# Designing a minibinder against a DUF3830 family protein

The target is a DUF3830 family protein from Pseudomonadota.

Target sequence: MTVTKKERDLLAAYAAVWPQPISRGTDASTLTLTLEIHGFTPFCVRLLDGVAPTITLALLARLPFEGHLIHSAWSGSGVRALEPMDLADVIGHENSTFFPVPGDLCYTVGHAEFTLFYGDASPAMASGRVRESVFGVIEDDLLSFQQACMLTRLSGLRAFKLRFD

Starting binder sequence: MSRRERREAREIRRRAEAIADEIYRLTGGSRDPQANAARRLQRRINEYVEESPDNRLARKYLEVLEFFLRFIEERLAA

All structures and outcomes described here are computed predictions, and none is an experimental measurement.

## 1. Candidate N36R

Is the interaction with the target likely to be reinforced by the binder change N36R? Yes, it is predicted to be reinforced. Asn36, on the binder's second helix, only grazes the target's Asp89. Arginine is longer and positively charged, and it rests against Asp89 and forms a salt bridge with it, which probably explains the gain. This candidate becomes the current lead.

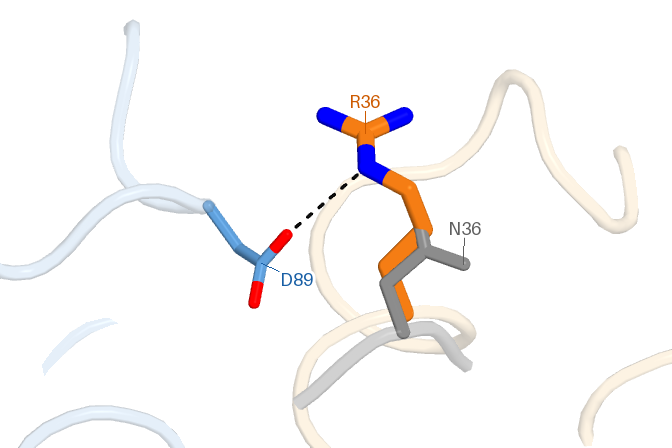
N36R beside the target's Asp89, with the old side chain in gray, the new one in orange and the target in blue. Throughout, dashed lines are the polar contacts of just the one model drawn; the discussion ignores those that don't recur across predictions.

## 2. Candidate A37M

What happens to predicted binding if we go with A37M? It gets much weaker. The binder's Ala37, on helix 2, sits against Leu57 and Ala58 of a target helix. With methionine there, no reliable bound arrangement emerges. The helices probably approach too closely to admit a long side chain, and alanine stays.

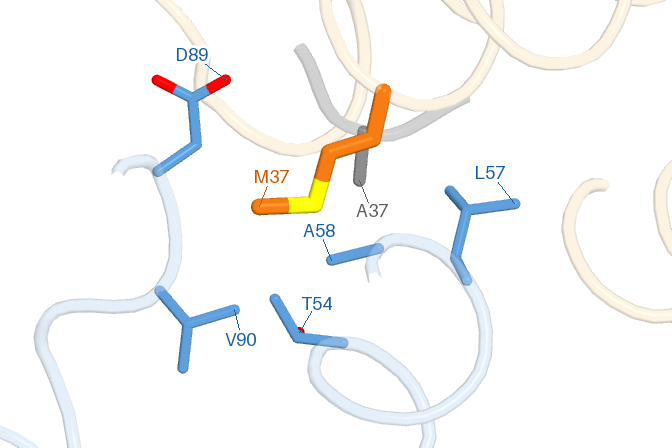
A37M with the target's Thr54, Leu57, Ala58, Asp89 and Val90.

## 3. Candidate Q34S

True or false: the Q34S variant is expected to outperform the current lead in binding the target. False, it is expected to underperform badly. Gln34, on binder helix 2, touches the target's Thr54 and hydrogen-bonds to it, whereas the serine variant cannot be placed with confidence. The shorter side chain may give up support that this particular lead depends on. Glutamine is retained.

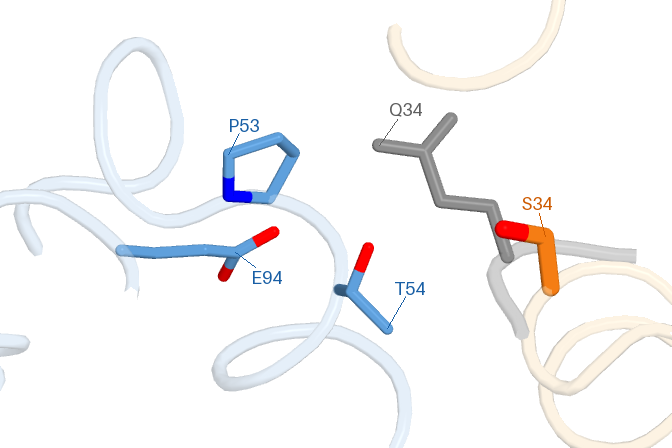
Q34S with the target's Pro53, Thr54 and Glu94.

## 4. Candidate F68G

Does F68G weaken predicted binding? Yes, severely. Phe68, on binder helix 3, covers the target's Pro53, Thr56 and Leu57, and the glycine variant has no dependable binding position. Glycine removes a large nonpolar surface and also tends to destabilize helices, so either effect could contribute. The change is dropped.

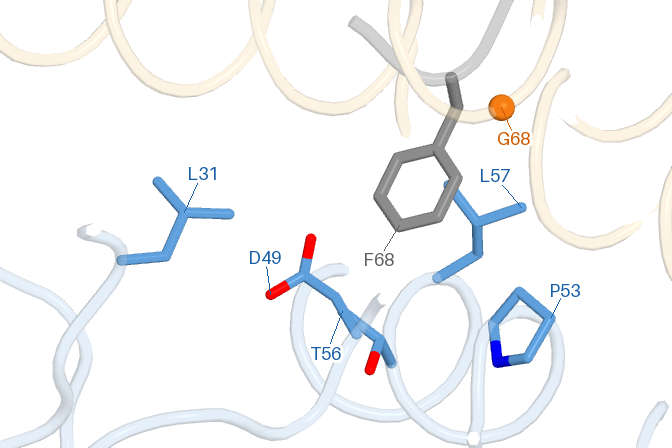
F68G with the target's Leu31, Asp49, Pro53, Thr56 and Leu57.

## 5. Candidate L41K

Is the interaction likely to be reinforced by L41K? No, it is predicted to be badly undermined. The binder's Leu41, on helix 2, lies against the target's Leu60 and Ala61. The lysine variant yields no convincing complex, plausibly because burying a charge against these nonpolar residues is costly. Leucine stays.

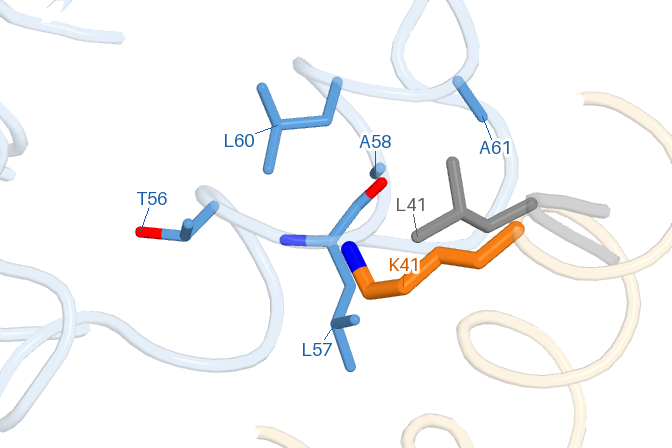
L41K laid onto the earlier design's pose, with the target's Thr56, Leu57, Ala58, Leu60 and Ala61.

## 6. Candidate F71Q

What happens to predicted binding with F71Q? It improves. Phe71, on binder helix 3, touches the target's Gly50 and Pro53, while the polar glutamine makes no lasting contact with the target. Elsewhere, the binder's Gln34 leaves the target's Thr54, losing its hydrogen bond, and meets Leu57 instead. These contacts do not readily explain the gain. F71Q joins N36R in the current lead.

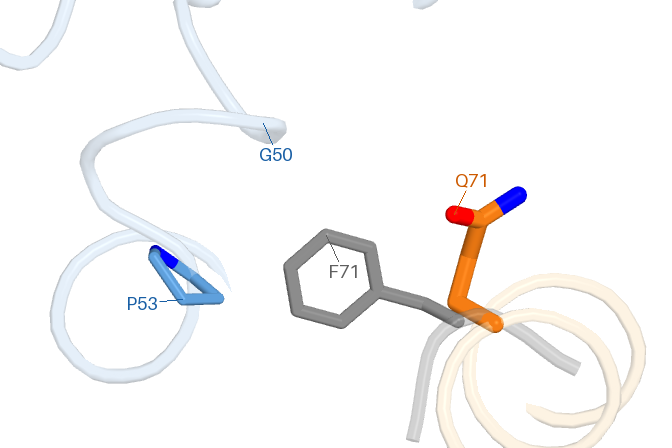
F71Q with the target's Gly50 and Pro53.

## 7. Candidate V64A

True or false: the V64A variant is expected to bind better than the current lead. True, it is predicted to outperform it. Val64, on binder helix 3, contacts the target's Leu60 and Phe164, whereas alanine contacts Leu31 and Phe164.

The binder's Phe68 now also reaches the target's Leu31 and Asp49. Binder Tyr48 gains a hydrogen bond to the backbone of target Leu63, while binder Tyr61 loses one to the backbone of target Leu60. The smaller side chain may let the helix settle into a better fit. V64A is carried forward.

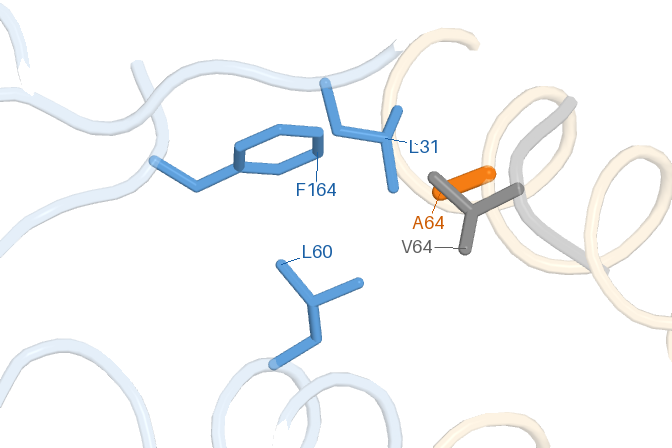
V64A with the target's Leu31, Leu60 and Phe164.

## 8. Candidate R36Y

Does R36Y weaken modelled binding? Yes, it does. Tyrosine at binder position 36 still leans on the target's Asp89, but it is uncharged and the salt bridge disappears. This suggests that arginine's charge adds something beyond simple contact, and Arg36 stays.

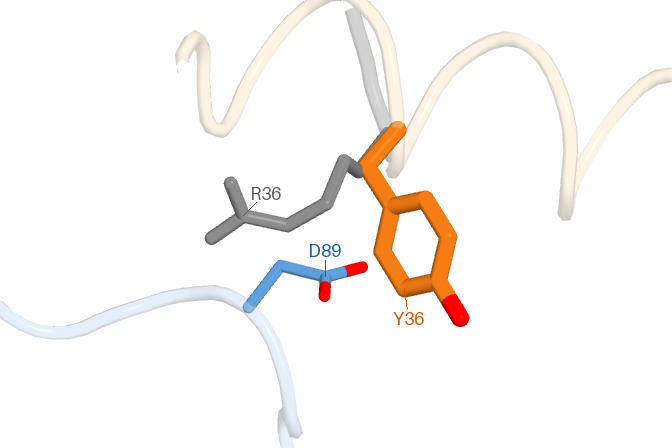
R36Y with the target's Asp89.

## 9. Candidate Q34A+K60I

Is the interaction likely to be reinforced by Q34A+K60I? No, it is predicted to be greatly undermined. In the current lead, the binder's Gln34 only brushes the target's Pro53, Thr54 and Leu57. Lys60, on binder helix 3, lies against the target's Phe164 and hydrogen-bonds to its backbone, a bond that isoleucine's side chain cannot make. The variant has no trustworthy placement, and because the changes come together, neither can be assigned the loss. Both are dropped.

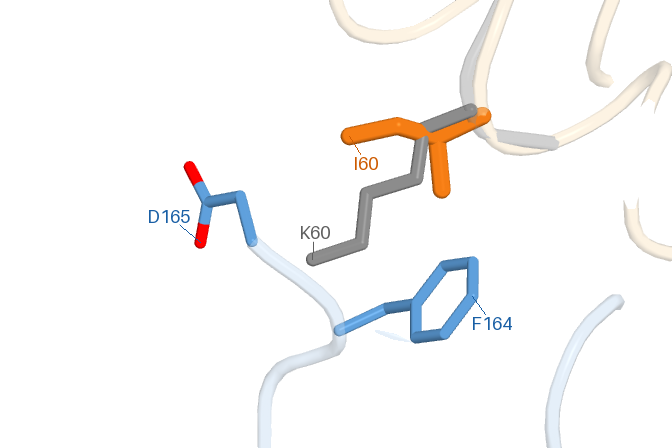
K60I, with the variant laid onto the earlier design's pose, beside the target's Phe164 and Asp165.

## 10. Candidate K60M

What happens to predicted binding if we choose K60M? It gets much weaker. The binder adopts a different pose, in which Met60 meets the target's Pro53 and Leu57 instead of Phe164. Methionine resembles lysine in length but lacks the charged amino group, so that group may help hold the binder in position at the end of the target chain. Lys60 is retained.

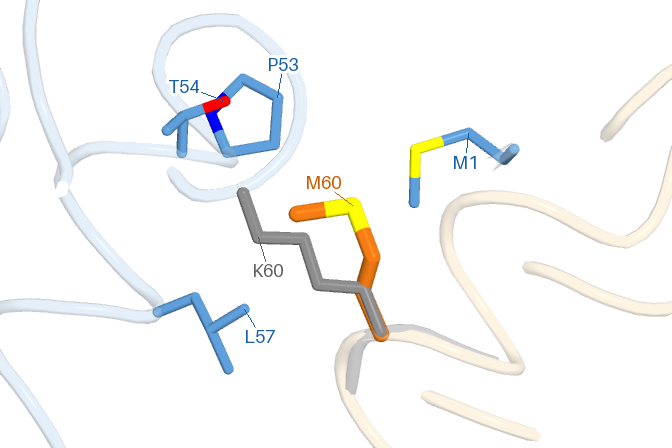
K60M, with the old binder laid onto the new pose, near the target's Met1, Pro53, Thr54 and Leu57.

## 11. Candidate R44K+F68M

True or false: the R44K+F68M variant is expected to outperform the current lead. True, it is predicted to bind better. Arg44, on binder helix 2, only skims the target's Ala61, Leu63 and Pro64. Lysine rests against Ala61 and hydrogen-bonds to the backbone of the target's Leu60, Ala61 and Leu63. A target helix ends here, and the carbonyl oxygens exposed at such an end suit a compact, positively charged amino group.

The binder's Met68 keeps phenylalanine's contacts with the target's Leu31, Asp49, Pro53, Thr56 and Leu57, though not Leu60. Binder Gln34 also gains contact with target Pro53, and binder Tyr48 loses its bond to target Leu63. The lysine's hydrogen bonds are an attractive explanation, but neither change is tested alone. Both enter the current lead.

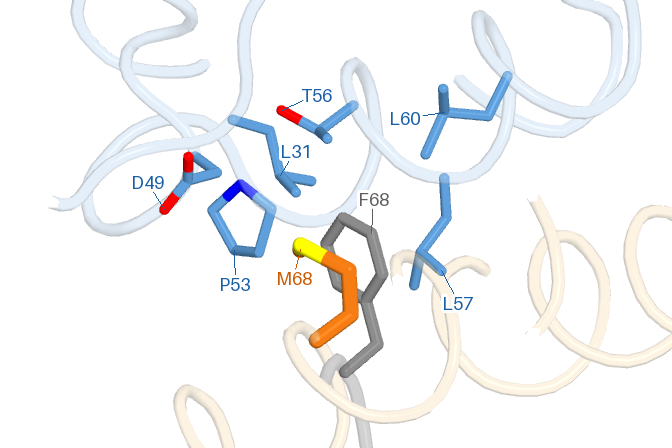
F68M with the target's Leu31, Asp49, Pro53, Thr56, Leu57 and Leu60.

## 12. Candidate Q34S+R36N

Does Q34S+R36N weaken predicted binding? No, it looks about the same. The binder's Ser34 keeps contact with the target's Thr54 but loses Pro53, and its Asn36 touches the target's Asp89 without a salt bridge.

The contacts do not explain the tie, given that Q34S is very costly in candidate 3 and arginine beats asparagine in candidate 1. Perhaps the changes adopted since then make the binder less dependent on this end of helix 2, or perhaps the two changes interact. The current lead keeps Gln34 and Arg36.

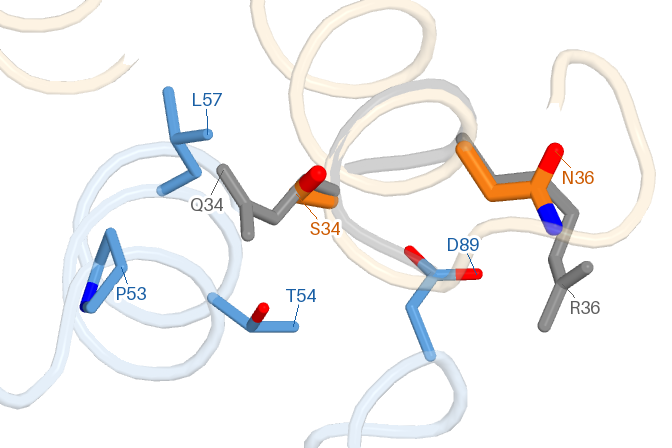
Q34S+R36N with the target's Pro53, Thr54, Leu57 and Asp89.

## 13. Candidate Y61I

Is the interaction likely to be reinforced by Y61I? No, it is predicted to be sharply undermined. Like Tyr61 on binder helix 3, isoleucine touches the target's Leu60 and Phe164, but contacts shift elsewhere. Binder Leu41 gains target Leu57, and binder Tyr48 meets target Phe164 and hydrogen-bonds to the backbone of Leu60. Meanwhile, binder Gln34 loses target Pro53, and binder Ala37 loses target Leu57 and Asp89. Replacing a flat ring with a shorter, branched side chain may seat the whole binder less well. Tyrosine stays.

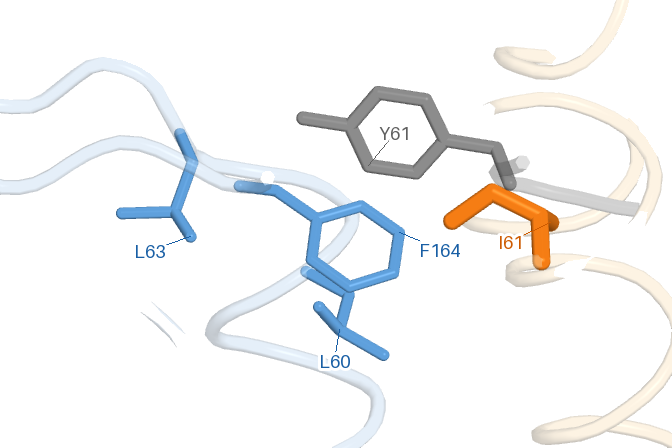
Y61I with the target's Leu60, Leu63 and Phe164.

## 14. Candidate F67Y

What happens to predicted binding if we go with F67Y? Very little; it is roughly unchanged. Either ring at this position on binder helix 3 contacts the target's Leu31 and Asp49, and tyrosine adds a hydrogen bond to Asp49. That bond may merely replace ones that both groups would make with water. The current lead keeps Phe67.

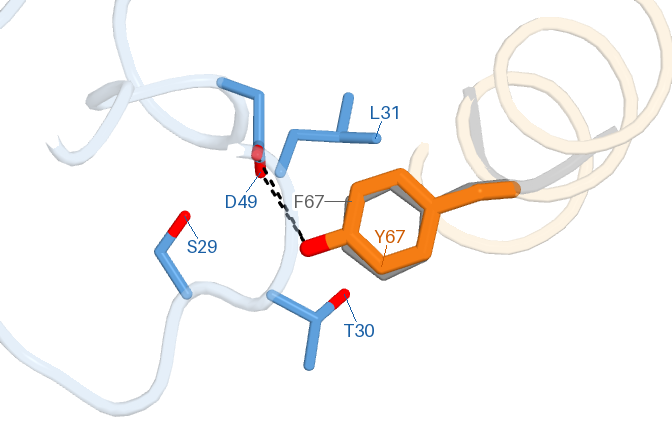
F67Y with the target's Ser29, Thr30, Leu31 and Asp49.

## 15. Candidate L41V

True or false: the L41V variant is expected to bind better than the current lead. False, it is predicted to fall far short. The binder's Leu41 reaches the target's Leu60 and Ala61, while the valine variant cannot be positioned reliably. Valine is nonpolar too, but it is shorter and less suited to a helix, so nonpolar character alone seems insufficient. The change is dropped.

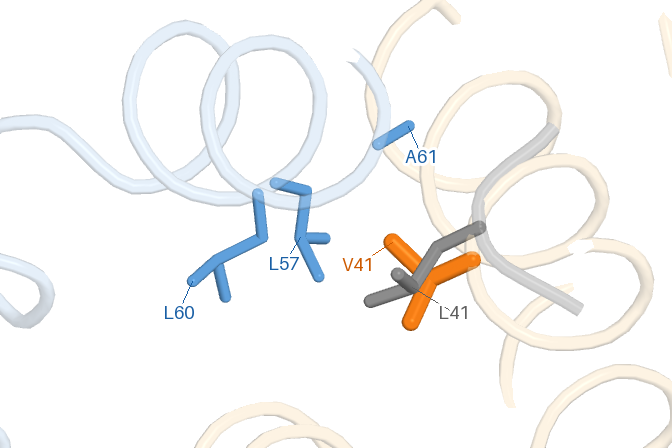
L41V with the target's Leu57, Leu60 and Ala61.

## 16. Candidate L41A

Does L41A weaken computed binding? Yes, greatly. Where leucine sits against the target's Leu60 and Ala61, alanine scarcely reaches them or Leu57. Its binder neighbours lose contacts too: Ala37 with target Asp89, Arg40 with target Ala61, and Lys44 its hydrogen bond to the backbone of target Leu60. Together with the lysine and valine results, this suggests that the position needs both leucine's reach and its nonpolar surface. Leu41 stays.

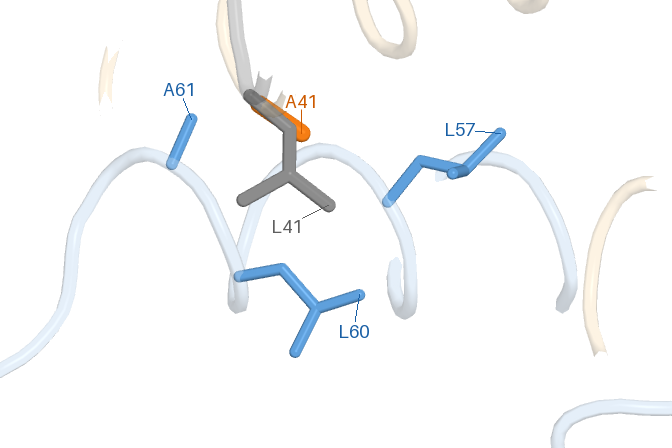
L41A with the target's Leu57, Leu60 and Ala61.

## What the predictions favor

The best design overall is candidate 11, which carries N36R+R44K+V64A+F68M+F71Q and is predicted to bind far better than the starting binder.

Final binder sequence: MSRRERREAREIRRRAEAIADEIYRLTGGSRDPQARAARRLQRKINEYVEESPDNRLARKYLEALEFMLRQIEERLAA

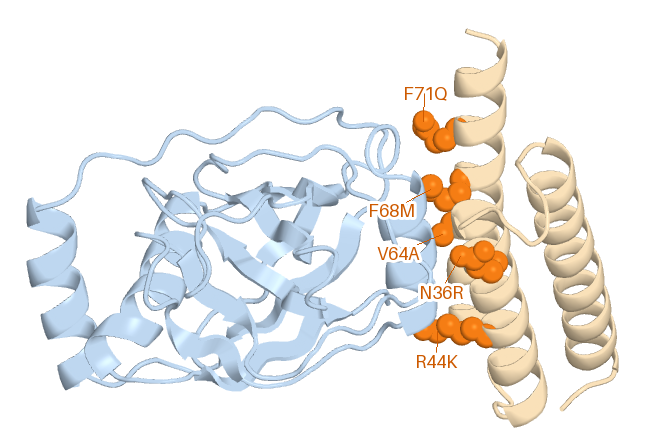
The whole final complex, with the target in pale blue, the binder in pale orange and the side chains that differ from the start as orange spheres.

The predictions favor a binder whose second and third helices fit closely over the largely nonpolar target helix running from Pro53 to Arg62. On binder helix 2, that means a small Ala37 against the target's Leu57 and Ala58, and a full-sized Leu41 against its Leu60 and Ala61. Positive side chains flank this core. The binder's Arg36 and Arg40 pair with target Asp89, and its Lys44 bonds to the backbone where the target helix ends. The value of the binder's Gln34 and Arg36 appears to depend on the rest of the sequence.

On binder helix 3, the predictions favor Lys60 and an aromatic Tyr61 beside the target's Phe164, a small Ala64, and a large nonpolar residue at 68 over the target's Pro53, Thr56 and Leu57. Methionine serves there, though it is assessed only together with Lys44. Binder position 67 accepts phenylalanine or tyrosine, and glutamine is preferred to phenylalanine at 71.

The binder changes that the predictions advise against are added bulk at 37, a charged or shorter residue at 41, a nonpolar replacement for Lys60, isoleucine in place of the ring at 61, and glycine at 68.